Student: The target is a nucleotidyltransferase from Eggerthellaceae, possibly a single domain of it. Its site sets an acidic, glycine-rich loop beside a helix with exposed aromatic rings. How does one nanobody supply both hydrogen bonds and nonpolar packing?

Target sequence: MESFEGDGVLDRKTIEYFTVSLAKKYGAKKVSLFGSYARNEATADSDIDILLDKGEIRGMGVLDFQEELASKLGKKVDVVTTVGASERFLKKIERDEVVLYEAS

Starting nanobody: QVQLQESGGGLVQPGGSLRLSCAASGDVSSIIIMGWYRQSPGKQRELVATIQSSGSTNHVYSVKGRFTISRENAKNAWYLQMNSLKPEDTGVYYCHAVTRRLRESWGQGTQVTVSS

Tutor: At the start, the binder's CDR2 and nearby framework follow the target's loop from Glu5 to Asp11, while CDR1 and CDR3 rest on the target's helix at Thr14, Tyr17, Phe18 and Val20. Numbering is sequential along each chain, with no antibody scheme. Swaps are always in the binder, and the reference is the best design so far. All structures and binding effects here are computed, not measured, and may be mistaken.

Student: Is Ile32→Val/Arg100→Glu worth pursuing? Ile32 lies against target Tyr17, which Arg100 only grazes.

Tutor: No, it is predicted to bind worse. The binder shifts, and both new residues meet target Lys13 instead. Binder Ser54 loses its hydrogen bonds to target Asp11, which may outweigh the packing gained elsewhere.

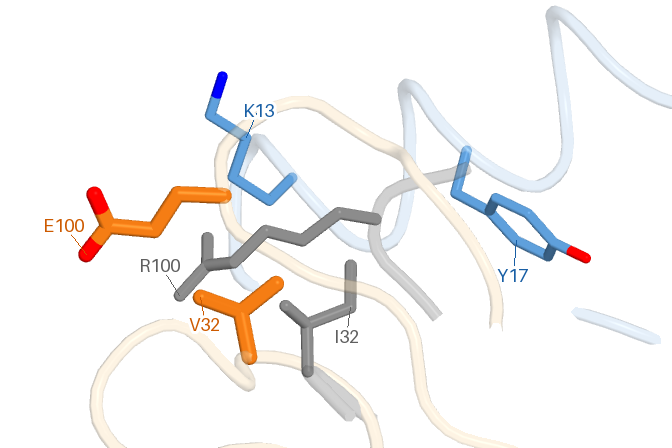
Ile32→Val/Arg100→Glu near Lys13 and Tyr17, with old side chains gray, new ones orange and target residues blue. Here and below, any dashes link polar atoms that lie close in one sampled model; the discussion ignores those that don't recur across predictions.

Student: How would you categorise Ile32→Val/Ile33→Val/Ser56→Asn/Arg100→Glu? Ile33 rests on target Thr14, and Ser56 brushes target Val9 and Asp11.

Tutor: Affinity-enhancing in the prediction, so it becomes the reference. The valines keep the packing on Tyr17 and Thr14, and Asn56 hydrogen-bonds to Asp11, plausibly because its amide reaches farther than serine's hydroxyl. Since the other two swaps lost on their own, Val33, Asn56 or both make the difference.

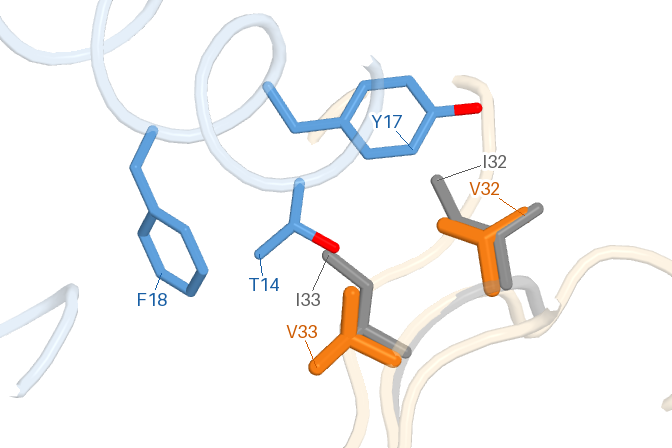
Ile33→Val and Ile32→Val beside target Thr14, Tyr17 and Phe18.

Student: Is Asn56→Ala/His59→Pro bad news? Asn56 bonds to target Asp11, and His59's backbone to target Asp7.

Tutor: Yes, predicted binding is far worse, with no reliable pose. Alanine's side chain cannot hydrogen-bond and proline has no backbone NH, so both links may suffer.

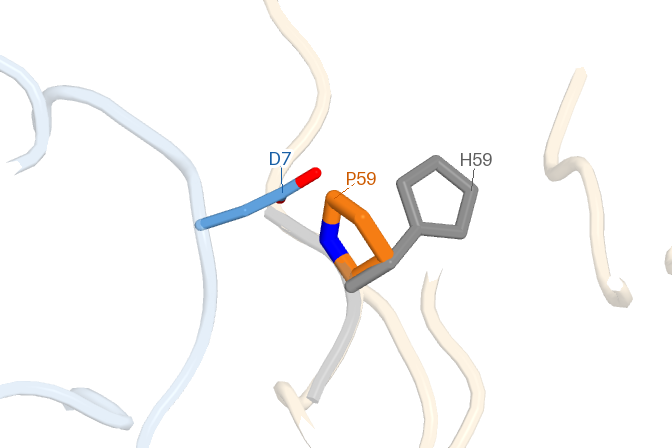
His59→Pro near target Asp7, overlaid on the earlier pose.

Student: Does Val33→Leu/Glu100→Tyr reduce binding? Val33 sits on target Thr14, and Glu100 skims target Tyr17.

Tutor: Yes, the prediction is weaker. Leu33 reaches target Phe18 as well as Thr14, while Tyr100 finds no stable partner. These contacts don't explain the drop.

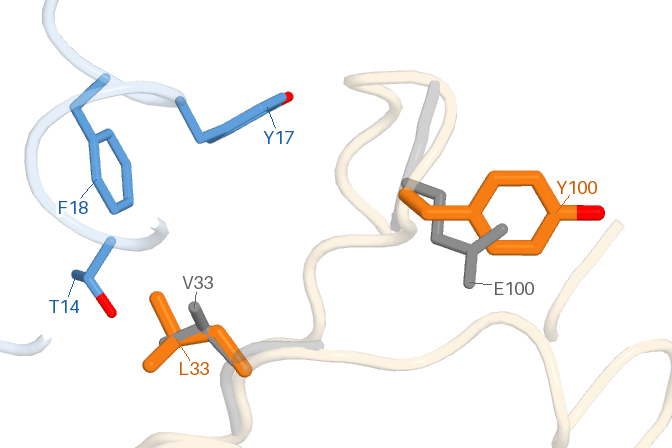
Val33→Leu/Glu100→Tyr with target Thr14, Tyr17 and Phe18.

Student: What is Gln52→Glu/Ser53→Asn likely to do? Gln52 bonds to the target's Thr14 and the backbone of Val9 and Asp11, and packs against Leu10. Ser53 hardly meets Asp11.

Tutor: Diminish predicted binding sharply, leaving no trustworthy pose. Glutamate loses the amide's hydrogen-bond donor and brings negative charge near Asp11, a plausible cause, though Asn53 may contribute.

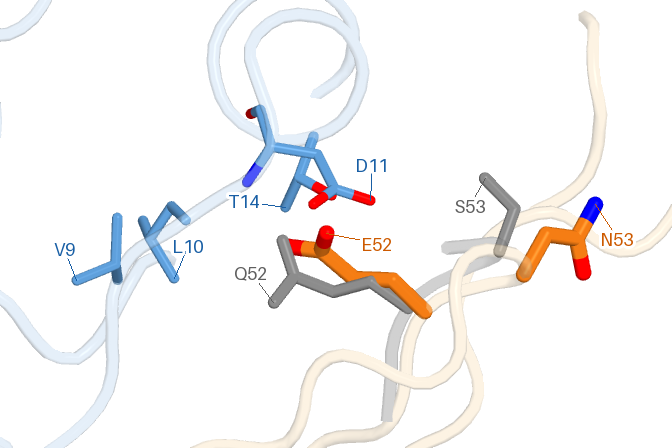
Gln52→Glu/Ser53→Asn by target Val9, Leu10, Asp11 and Thr14, overlaid on the earlier pose.

Student: Is Asn56→His/Thr57→Ala worth pursuing? Asn56 has its bond to target Asp11, and Thr57 lightly touches target Gly8 and Val9.

Tutor: No, it is expected to bind far worse. The binder sits differently, and both new residues only brush the loop. Losing the Asp11 bond may be part of the cause.

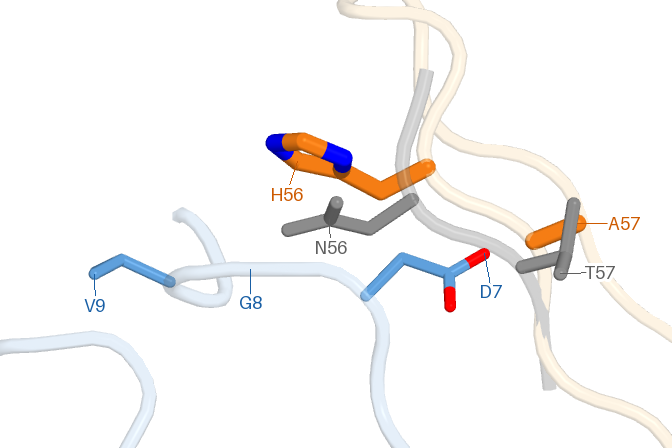
Asn56→His/Thr57→Ala near target Asp7, Gly8 and Val9, with the old binder overlaid on the new pose.

Student: Where does Ser54→Arg/Asn58→His fall? Ser54 bonds to target Asp11. Asn58 nestles against the target's Gly6, Gly8 and Leu10, and bonds to its backbone at Asp7, Gly8, Leu73 and Gly74.

Tutor: Strongly affinity-reducing, as modelled, and no pose is convincing. Both original residues are small and polar, and larger ones probably cannot reproduce their close hydrogen bonds.

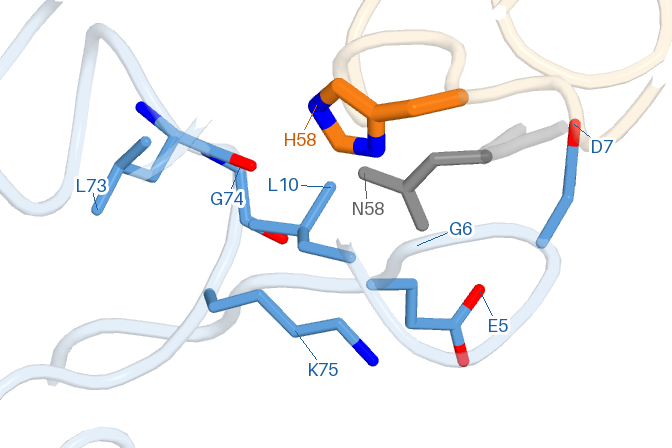
Asn58→His among target Gly6, Asp7, Leu10, Leu73 and Gly74.

Student: Would Val33→Trp/Gln52→Arg/Ser53→Asn/Ser54→Tyr be bad news? The old residues cover target Val9 to Asp11, plus Thr14.

Tutor: Yes, very bad for predicted binding, with no dependable placement. Every side chain grows, so crowding is likely, but no single swap can be blamed.

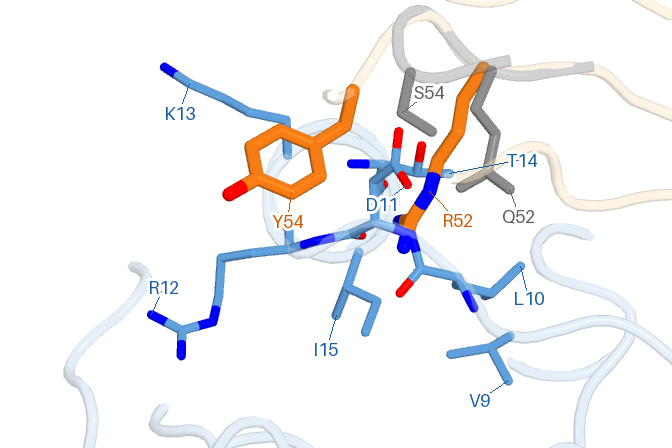
Gln52→Arg and Ser54→Tyr along target Val9 to Ile15, overlaid on the earlier pose.

Student: Does Asn56→Arg/Glu100→Leu weaken binding? Asn56 bonds to target Asp11, while Glu100 is at the edge of target Tyr17.

Tutor: Yes, greatly, by the prediction. Arg56 forms a salt bridge with Asp11, and Leu100 still only grazes Tyr17. The contacts leave the loss unexplained, but a salt bridge evidently doesn't guarantee a gain.

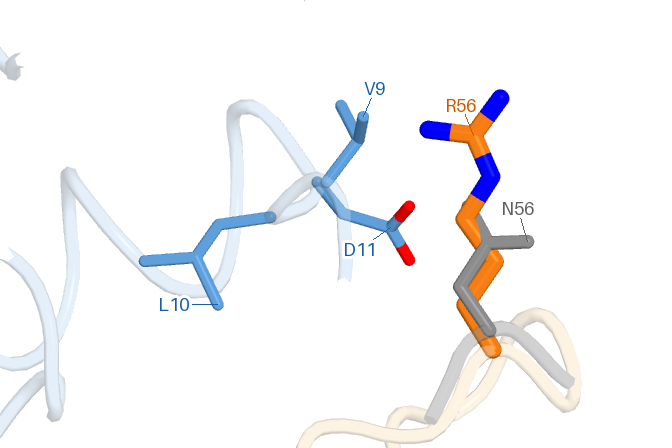
Asn56→Arg beside target Val9, Leu10 and Asp11.

Student: What should I expect from His59→Phe/Leu102→Asn? His59 pairs backbones with target Asp7, and Leu102 lies on target Tyr17 and Val20.

Tutor: Much weaker predicted binding. The pose shifts, Phe59 has no lasting contact, and binder Asn58 loses bonds to the loop. Asn102 keeps Tyr17 but not Val20, perhaps because an amide suits that nonpolar patch poorly.

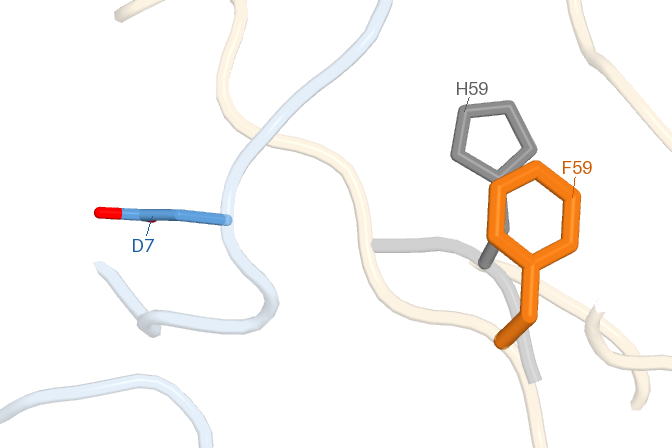
His59→Phe near target Asp7.

Student: Is Val32→Gln/Val33→Pro/Ser54→Ala/Asn58→Tyr worth pursuing? The valines pack on target Tyr17 and Thr14, Ser54 bonds to target Asp11, and Asn58 to the target's backbone.

Tutor: No, computed binding is far worse. Tyr58 still bonds to the target's backbone, but the binder moves: Gln32 and Pro33 end up by target Lys13, Ala54 loses contact, and binder Gln52 gives up its bonds to Asp11 and Thr14. The new framework contacts apparently cannot compensate.

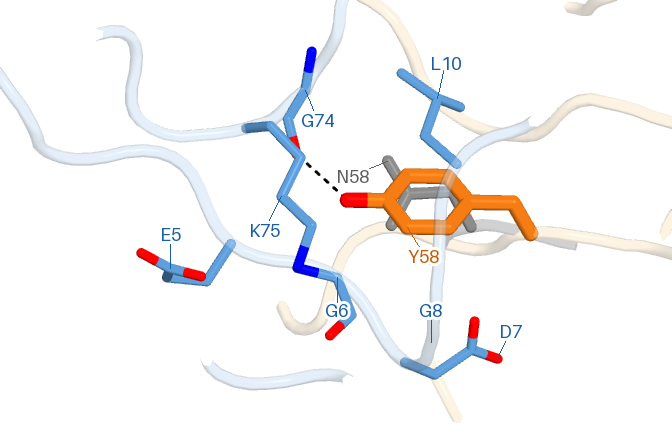
Asn58→Tyr among target Gly6, Gly8, Leu10, Gly74 and Lys75.

Student: How would you class Ser54→Arg/Glu100→Val? Ser54 holds target Asp11 through side chain and backbone, and Glu100 just reaches target Tyr17.

Tutor: Strongly affinity-reducing in the model, without a credible pose. Arginine's charge complements Asp11, but both variants carrying Arg54 fare badly, suggesting that fit matters more here.

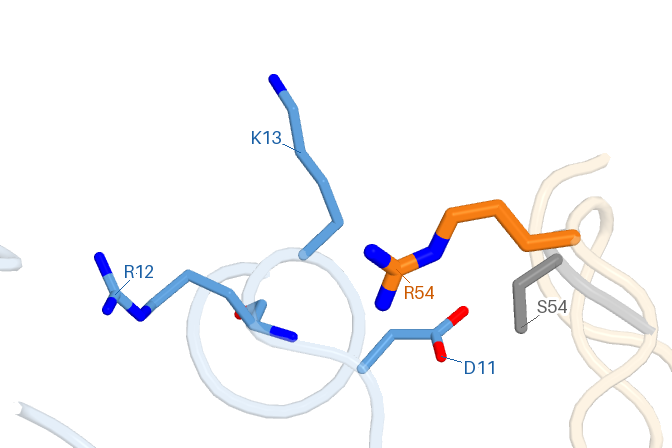
Ser54→Arg by target Asp11, Arg12 and Lys13, overlaid on the earlier pose.

Student: Is Gln52→Arg/Val98→Trp bad news? Gln52 links the target's loop to its Thr14, and Val98 rests on target Phe18.

Tutor: Yes, predicted binding falls steeply and the pose is uncertain. Every variant replacing Gln52 does badly, whichever charge it brings, so the neutral amide probably matters. Tryptophan's share is unknown.

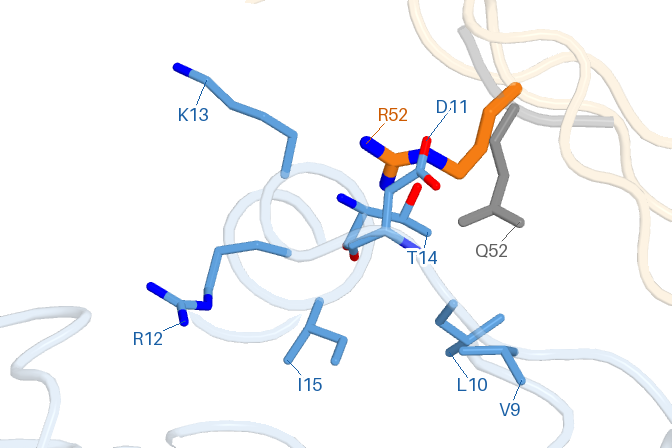
Gln52→Arg along target Val9 to Ile15, overlaid on the earlier pose.

Student: Does Leu102→Tyr/Arg103→Thr reduce binding? Leu102 packs against target Tyr17 and Val20, and Arg103 has no consistent partner.

Tutor: No, predicted binding increases, and this is the new reference. Tyr102 keeps that packing and adds hydrogen bonds to target Glu16 and Ser21, although binder Ser54 and Asn58 each lose a bond. Thr103 makes no stable contact. A ring with a polar tip seems to suit this mixed surface, though the swaps aren't separated.

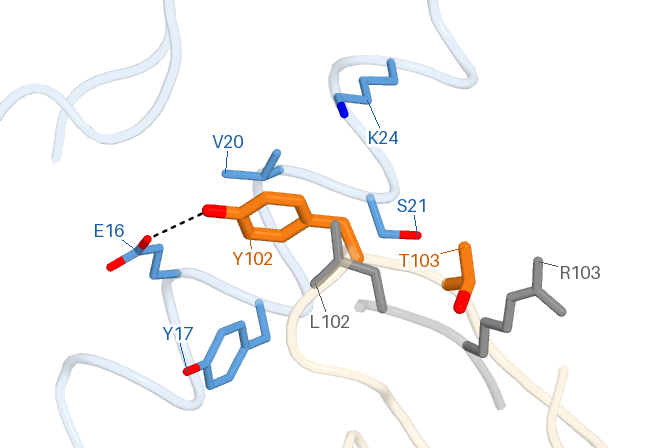
Leu102→Tyr/Arg103→Thr with target Glu16, Tyr17, Val20 and Ser21.

Student: What is Val32→Thr/Val98→Phe likely to do? Both valines now touch target Tyr17, and Val98 also meets target Phe18.

Tutor: Enhance predicted binding, so both swaps join the reference. Thr32 stays on Tyr17, while Phe98 spans Tyr17, Phe18 and target Ser21. Binder Ser54 regains its backbone bond to target Asp11, and Tyr102 loses its bond to Ser21. Broader aromatic packing is a plausible reason, but Thr32 may help too.

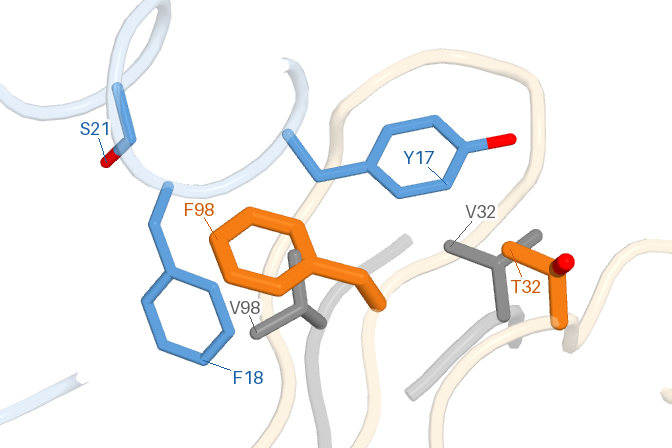
Val98→Phe and Val32→Thr against target Tyr17, Phe18 and Ser21.

Student: Is Asn56→Tyr/Thr99→Arg/Glu100→Ile/Tyr102→Glu worth pursuing? Asn56 bonds to target Asp11, and Thr99 and Glu100 skim target Tyr17. Tyr102 now bonds to the target's Lys13 and Glu16 and covers its Tyr17 and Val20.

Tutor: No, it is predicted to bind far worse, with no settled pose. Glu102 gives up the ring and may repel Glu16, though any of these swaps could contribute.

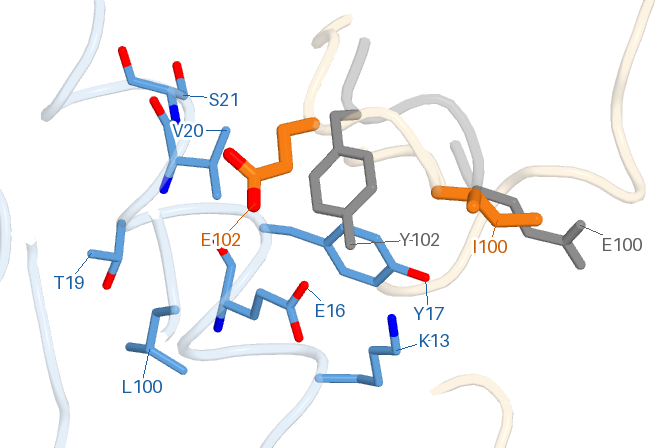
Tyr102→Glu and Glu100→Ile near target Lys13, Glu16, Tyr17 and Val20, overlaid on the earlier pose.

Student: Which category fits Asn56→Arg/Tyr102→Val? Asn56 engages the target's loop at Asp11, and Tyr102 its helix.

Tutor: Strongly affinity-reducing, as computed. Arg56 again makes the Asp11 salt bridge, and binder Thr57 gains bonds to target Asp7 and Gly8 as Asn58 loses them. Val102 retains packing on target Tyr17 and Val20 but no hydrogen bonds. Both the rearranged loop contacts and the missing hydroxyl may be costly.

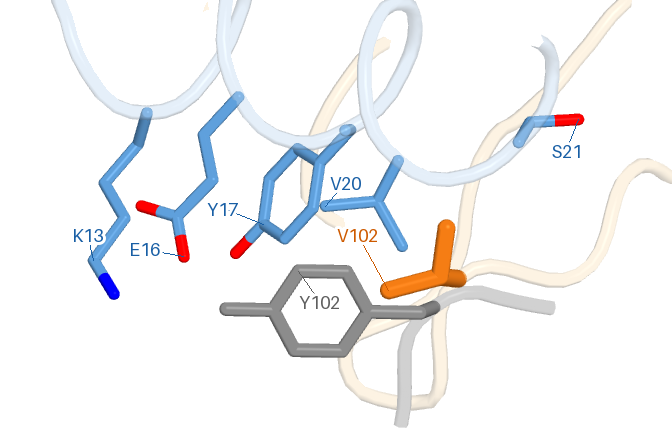
Tyr102→Val beside target Lys13, Glu16, Tyr17 and Val20.

Student: And is Asn58→Ser/Tyr102→Thr bad news? Asn58 bonds to the target's backbone at Asp7, Gly8 and Leu73, while Tyr102 stretches from target Lys13 to Val20.

Tutor: Yes, predicted binding is far worse, and no pose is reliable. Both replacements offer hydroxyls, but they are probably too short to reach the same partners.

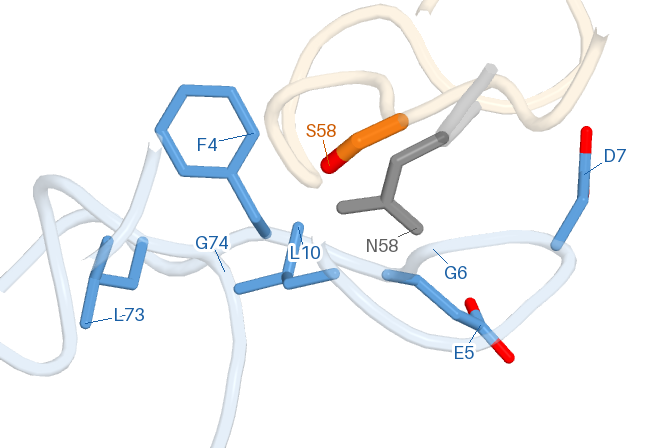
Asn58→Ser among target Gly6, Asp7, Leu10 and Leu73.

Student: Which design is best overall, and what does this target want?

Tutor: The best carries Ile32→Thr/Ile33→Val/Ser56→Asn/Val98→Phe/Arg100→Glu/Leu102→Tyr/Arg103→Thr. It is predicted to bind far better than the start, with a confidently modelled interface.

Final sequence: QVQLQESGGGLVQPGGSLRLSCAASGDVSSITVMGWYRQSPGKQRELVATIQSSGNTNHVYSVKGRFTISRENAKNAWYLQMNSLKPEDTGVYYCHAFTERYTESWGQGTQVTVSS

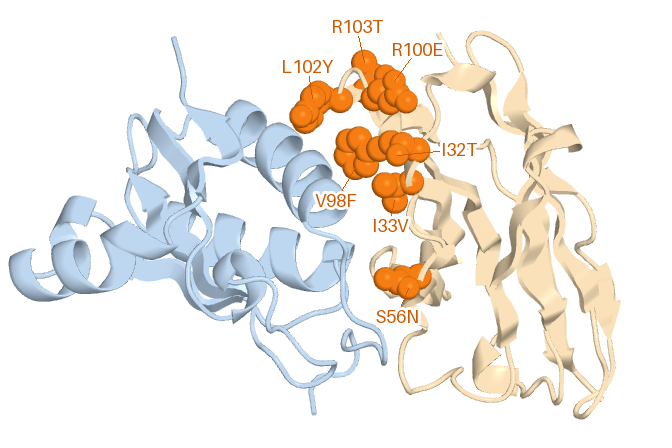
The final complex, with the target pale blue, the binder pale orange and side chains differing from the start as orange spheres.

Tutor: Along the target's loop, the predictions favor neutral hydrogen-bonding side chains of the right length: binder Gln52, Ser54 and Asn56 around target Asp11, and Asn58 against the target's backbone. Binder His59 and Tyr61 pair backbones with target Asp7 and Glu5, and binder Lys64 forms a salt bridge with Asp7.

On the helix, they favor compact binder residues at 32 and 33, phenylalanine at 98 against target Tyr17 and Phe18, and tyrosine at 102 for both packing and hydrogen bonds. They disfavor charge or bulk at 52, 54 and 56, replacing Asn58 or His59, and shrinking Tyr102. Because every variant combines swaps, each preference is an inference.